# Mutating a minibinder against a head-tail adaptor protein

The surface this binder covers on its target, a bacterial head-tail adaptor protein, comprises a largely nonpolar helical stretch near the N-terminus, the loop after it, and neighboring strands and loops bearing charged side chains.

Target sequence: MDAFHAANDALFADPNLSEPAIWRSNSVGDVHVRVIRRQPDAEVAFGGSRALVPTVVIDVRRSEAPDVAEGDGFLFGPETFRVIGEPTGDALDLIWTCEAVRV

Starting 90-residue minibinder: RRFRRRRGDEEIVVYADANEEVEFLVRLIMRYGNLPRDPVLIFRSLFRTLREHREEFGLDPDESIVVEIRRGGRRYRFWFDENGEFRYRQ

This is the structural model for those sequences.
């Protein structure tokens, strides 16, 4: 494990930055993970219609959710989000970044 | 060196020495520095992580990193002092 791995783990362990969630995987079931929930980039606009459903971006460590995919769920207590589109990786292969909508 | 990211009415500016390790840290600050929480709490956590992994990030005790944030009409500045302790001003 290299230095960037260790620092990344510390970020996901920090309660000021991350929060607990359940990754509801269509392949392996429910897994407890820690995620960082952030706002989507504001520069993306969809056609003439505005989405009425809130969207978020969810970062989760690949070590905790290696197979996260479109259609999977992330649960935060009573809130449930569904991954839309393909998760994207980071340059160091430490994080999956998932766009999700509240369901 | 100066790194800047603007998103709507929010802006993050980082002043730091330019090297590969520092650029990784700047990327983390740009990625998580605008989370929808109190900026002081966010940056206390980010700077603590940087300090705890200082050798791994290539930060020399003498090197400086200064972050300025503008959010909602408020301005914040965050830095390590000469003893490596987190400091801030609003």
């Amino acid at each position: 494990m290299d230095a960037f791995h260790a620092a990344n783990d510390a970020l996901f362990a920090d309660p000021n930055l991350s929060e607990p969630a359940i990754w509801r995987s269509n392949s392996v079931g429910d897994v407890h993970v820690r995620v960082i929930r952030r706002q989507p980039d504001a520069e993306v606009a969809f056609g003439g219609s505005r989405a009425l459903v809130p969207t978020v971006v969810i970062d989760v460590r690949r070590s905790e959710a290696p197979d996260v995919a479109e259609g999977d769920g992330f649960l935060f207590g009573p809130e449930t989000f569904r991954v839309i589109g393909e998760p994207t990786g980071d340059a160091l292969d430490l994080i999956w970044t998932c766009e999700a909508v509240r369901v | 060196r100066r790194f800047r990211r603007r998103r709507g009415d929010e802006e993050i500016v980082v002043y730091a020495d330019a090297n590969e390790e520092v650029e990784f840290l700047v990327r983390l600050i740009m990625r998580y520095g605008n989370l929808p929480r109190d900026p002081v709490l966010i940056f206390r956590s980010l700077f603590r992580t940087l300090r705890e992994h200082r050798e791994e990030f290539g930060l020399d005790p003498d090197e400086s990193i200064v972050v300025e944030i503008r959010r909602g009409g408020r301005r914040y500045r965050f830095w390590f002092d000469e003893n490596g302790e987190f400091r801030y001003r609003q």

All structures and binding effects here are computed, and only experiments could confirm them. Each mutant is built on and compared with the incumbent, the best design so far. Residues belong to the binder unless marked as the target's.

## 1. I42->A

I42, in helix 2, rests against target L17. Suppose it becomes alanine: is poorer binding predicted?

Result: Yes, poorer. A42 only grazes target L17, and Y32 loses its hydrogen bond to target D59. Alanine is probably too short to cover the leucine.

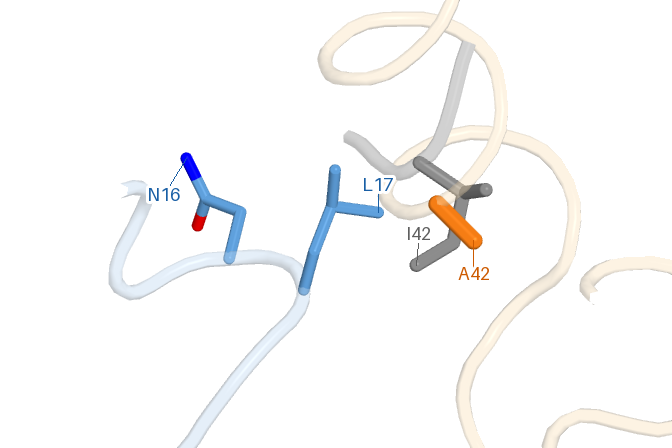
I42->A beside target N16 and L17, with the old side chain gray, the new one orange and target residues blue. Throughout, dashed lines are the polar contacts of just the one model drawn; the description keeps to bonds found in a majority of the models.

## 2. I42->M and S45->K

Both residues touch target L17 from helix 2, and S45 hydrogen-bonds to target D14 and N16. Are these mutations likely to hurt?

Result: Yes, predicted binding falls sharply, with no reliable pose. The longer side chains may crowd the target loop, but neither can be blamed alone.

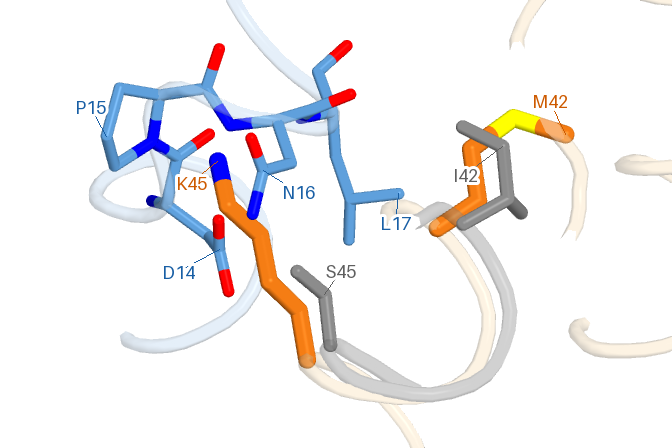
I42->M and S45->K laid onto the incumbent's pose, near target D14, P15, N16 and L17.

## 3. Y32->F and R37->M

Y32, in helix 1, lies against target I36 and R38 and hydrogen-bonds to target D59. The binder's loop residue R37 skims target N16, L17, E19 and R37. Does this pair help or harm?

Result: It harms modelled binding. F32 meets target L11, L17 and I36, while M37 brushes target N16. Losing the tyrosine's hydrogen bond may matter, though the two effects are entangled.

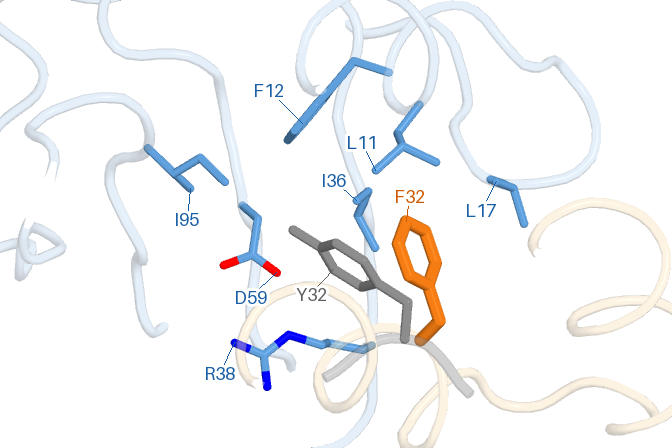
Y32->F among target L11, L17, I36, R38 and D59.

## 4. H53->I

H53, in helix 2, sits against target A6 and A7. Would the isoleucine mutant bind better or worse than the incumbent?

Result: Better, by prediction, and it becomes the incumbent. I53 touches target A7 and adds no contacts. A nonpolar side chain plausibly suits this alanine-rich face because it costs less to bury than histidine.

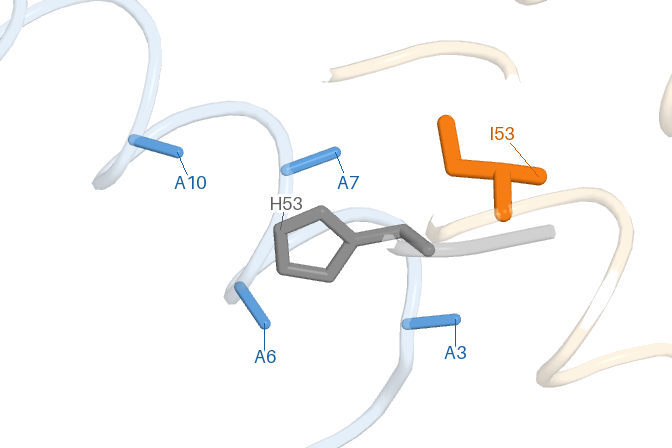
H53->I opposite target A3, A6, A7 and A10.

## 5. L28->R

L28, in helix 1, leans on target L11. Is arginine an improvement or a liability?

Result: A severe predicted liability, leaving no dependable pose. A charge probably fits badly where two leucines met.

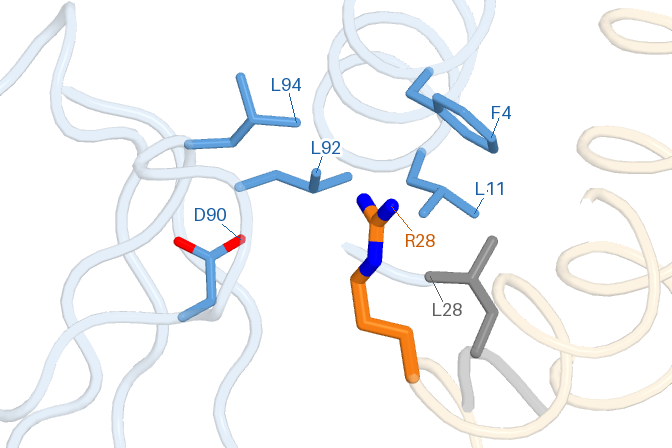
L28->R laid onto the incumbent's pose, near target F4, L11, D90, L92 and L94.

## 6. R7->L and L28->E

R7, in strand 1, hydrogen-bonds to the backbone of target P40, and L28 contacts target L11. Do these mutations cost any binding?

Result: Yes, the computed loss is large and the pose uncertain. Charge at position 28 is again a suspect, although leucine also cannot make R7's hydrogen bond.

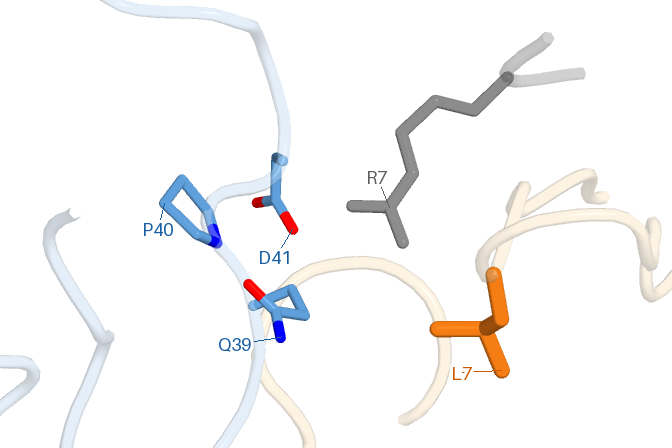
R7->L laid onto the incumbent's pose, near target Q39, P40 and D41.

## 7. N19->D and E63->T

Neither loop residue has a lasting target contact. Suppose both change: does the binder become poorer?

Result: No, predicted binding is about as good, and the incumbent stays. The new residues also lack steady contacts, which likely explains the tie.

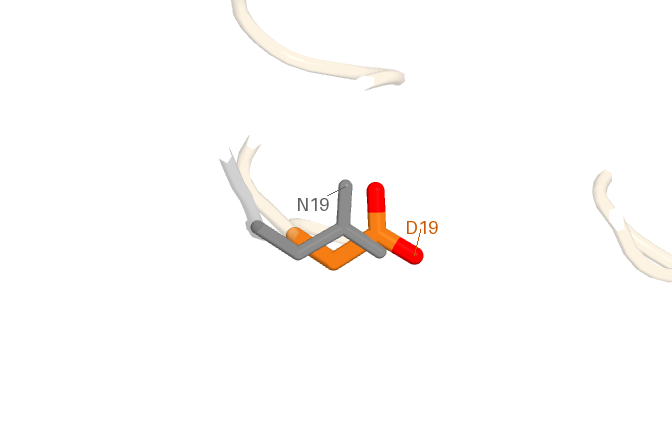
N19->D, with no target residue close enough to draw.

## 8. R31->G and L35->P

R31, in helix 1, lies against target R38 despite their like charges. L35, in the following loop, covers target L17, I36 and R38. Is this pair likely to hurt the interaction?

Result: Yes, it is predicted to hurt greatly, and no trustworthy pose emerges. Glycine may loosen the helix, and proline may distort the loop and sacrifice leucine's packing; either could be responsible.

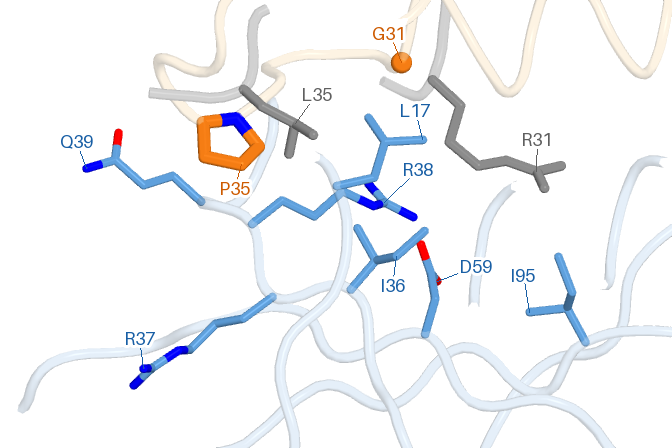
R31->G and L35->P near target L17, I36, R38 and D59.

## 9. L28->R and T49->I

L28 touches target L11, while T49, in helix 2, touches target A7 and L11. Plainly, does this pair help or harm?

Result: It harms predicted binding. The pose shifts: R28 hydrogen-bonds to target N8, forms a salt bridge with target D90 and meets target I95, while I49 reaches target A10. Accommodating arginine seems costly, since Y32 loses its bond to target D59 and L35 leaves target I36 and R38.

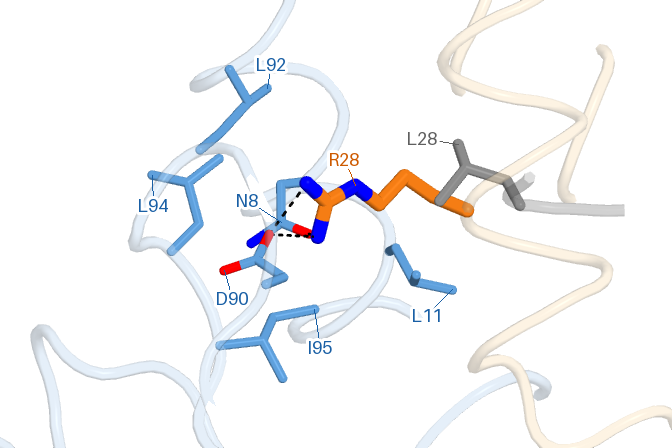
L28->R among target N8, L11, D90 and I95.

## 10. T49->I

Now T49, against target A7 and L11, changes alone. Would this mutant bind better or worse?

Result: Better in the model, making it the new incumbent. I49 spans target A7, A10 and L11; Y32 gains target L11, and L46 gains target L17. Isoleucine keeps threonine's branched shape without the hydroxyl, which probably suits this nonpolar patch.

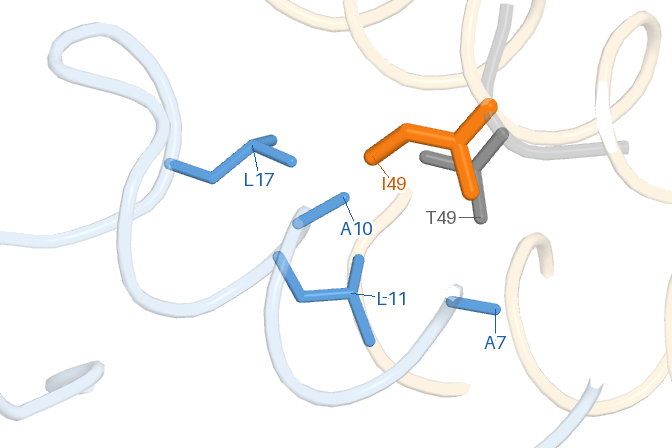
T49->I beside target A7, A10, L11 and L17.

## 11. I42->V

I42 still rests on target L17. Does valine improve binding, or is it a liability?

Result: Neither; the prediction is neutral, and the incumbent stays. V42 only brushes target N16 and L17, so losing a single carbon appears tolerable.

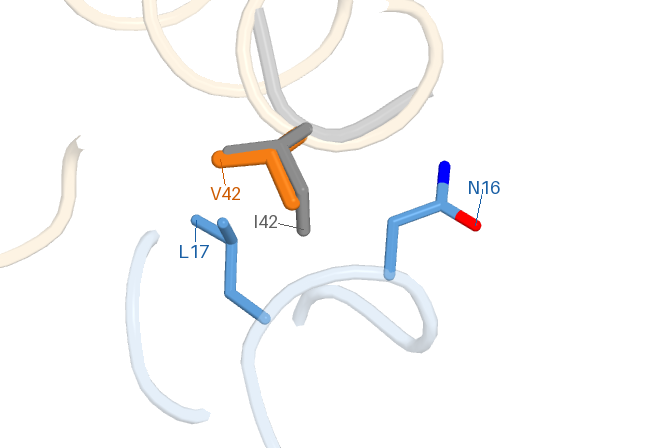
I42->V next to target N16 and L17.

## 12. I42->F

Does replacing I42, target L17's partner, with phenylalanine cost anything?

Result: Yes, a great deal of predicted binding. F42 still touches target L17, but L46 loses that contact, I49 loses target A7, and E56 loses target A3. The bulky ring may nudge helix 2 out of place.

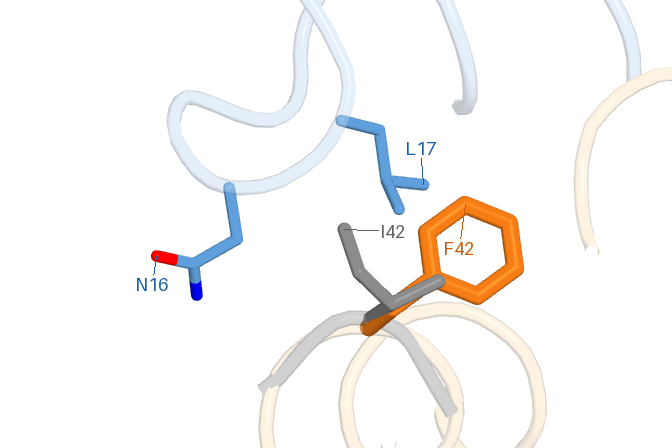
I42->F beside target N16 and L17.

## 13. E10->D

E10, in strand 2, has no persistent target contact. Suppose it shortens to aspartate: is binding poorer?

Result: No, it is computed to be about as good, and the incumbent stands. Although contacts shift at E56 and F57, D10 keeps the charge and also lacks a steady partner, probably why little changes.

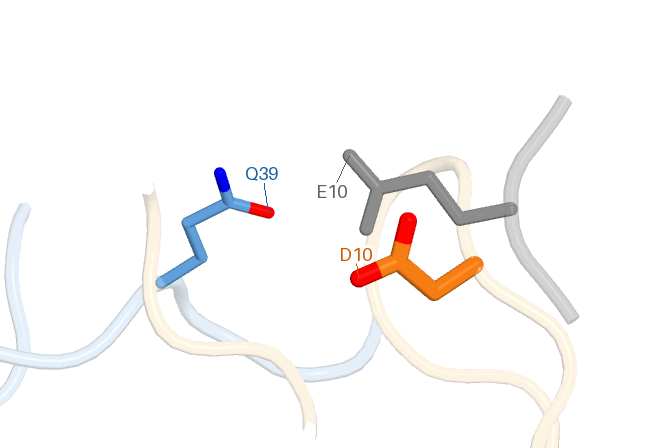
E10->D with target Q39.

## 14. Y32->F

Y32 contacts target L11, I36 and R38 and hydrogen-bonds to target D59. Is removing just its hydroxyl likely to hurt?

Result: Yes, modelled binding weakens. F32 keeps target L11 and I36 but loses target R38 and D59. This isolates the hydroxyl, whose hydrogen bond likely helps anchor the ring.

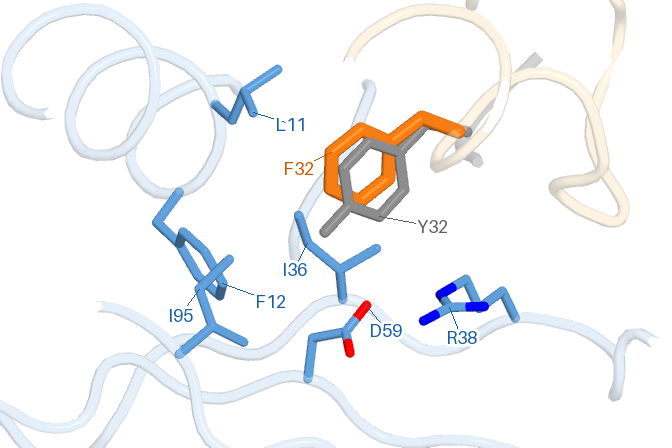
Y32->F among target L11, I36, R38 and D59.

## 15. I42->V and S64->E

I42 touches target L17, while loop residue S64 has no steady partner on the target. Does the combination help or harm?

Result: It helps predicted binding, and both mutations enter the incumbent. V42 rests on target L17, I53 gains target A3 and A6, and F57 trades target F4 for M1. Valine alone was neutral, suggesting that E64 contributes, by itself or with V42. It makes no lasting contact that would explain how.

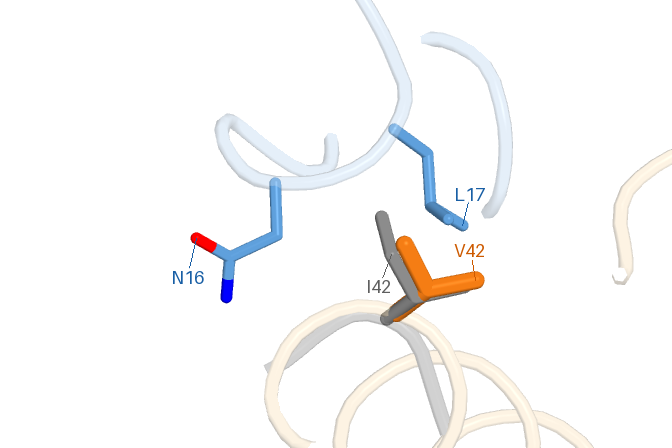
I42->V near target N16 and L17.

## 16. F24->W

F24, in helix 1, lies on target F4 and A7. Would the tryptophan mutant bind better or worse?

Result: Neither; expected binding is about the same, and the incumbent remains. W24 keeps both contacts and adds target A3, which I53 loses, so the effects may cancel.

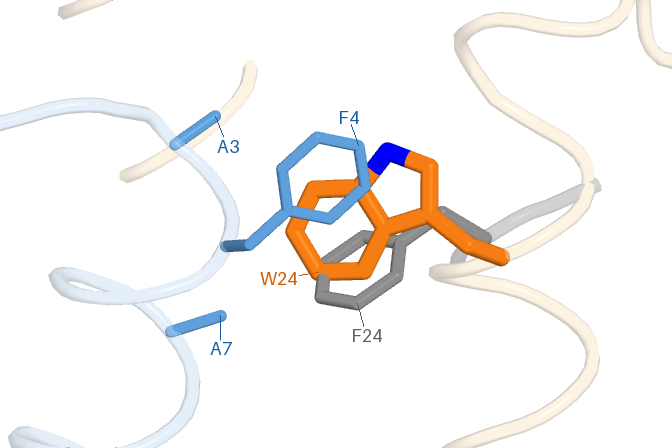
F24->W facing target A3, F4 and A7.

## What this target wants from a binder

Mutant 15 is the best overall, carrying I42->V, T49->I, H53->I and S64->E. It is predicted to bind far better than the starting design, with a confidently modelled interface.

Final sequence: RRFRRRRGDEEIVVYADANEEVEFLVRLIMRYGNLPRDPVLVFRSLFRILREIREEFGLDPDEEIVVEIRRGGRRYRFWFDENGEFRYRQ

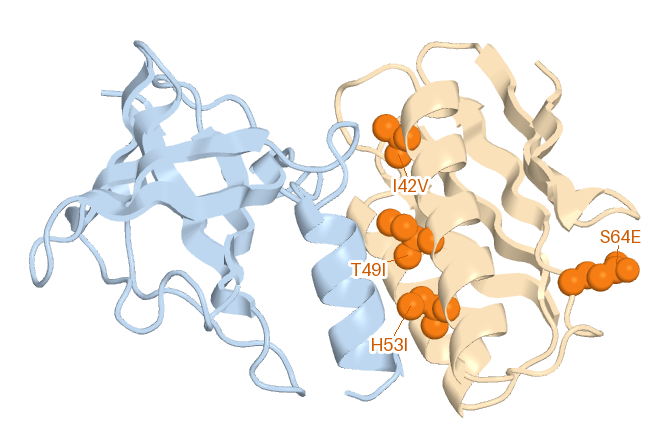
The final complex, with the target pale blue, the binder pale orange and side chains that differ from the start as orange spheres.

The predictions favor a nonpolar face against the target's N-terminal helical stretch: isoleucine at binder positions 49 and 53, leucine at 28, and either phenylalanine or tryptophan at 24. Beside target L17, they favor a medium, branched side chain at 42, isoleucine or valine, with valine plus E64 faring best. At 32 they prefer tyrosine, which combines packing with a hydrogen bond to target D59.

The best model also keeps L35 across target L17, I36 and R38, R31 in a salt bridge with target D59, and S45 hydrogen-bonded to target D14 and N16. These positions change only in double mutants, so their individual importance is less certain.

The predictions argue against charge at 28, alanine or phenylalanine at 42, and loss of the hydroxyl at 32. They also disfavor pairing M42 with K45, or G31 with P35.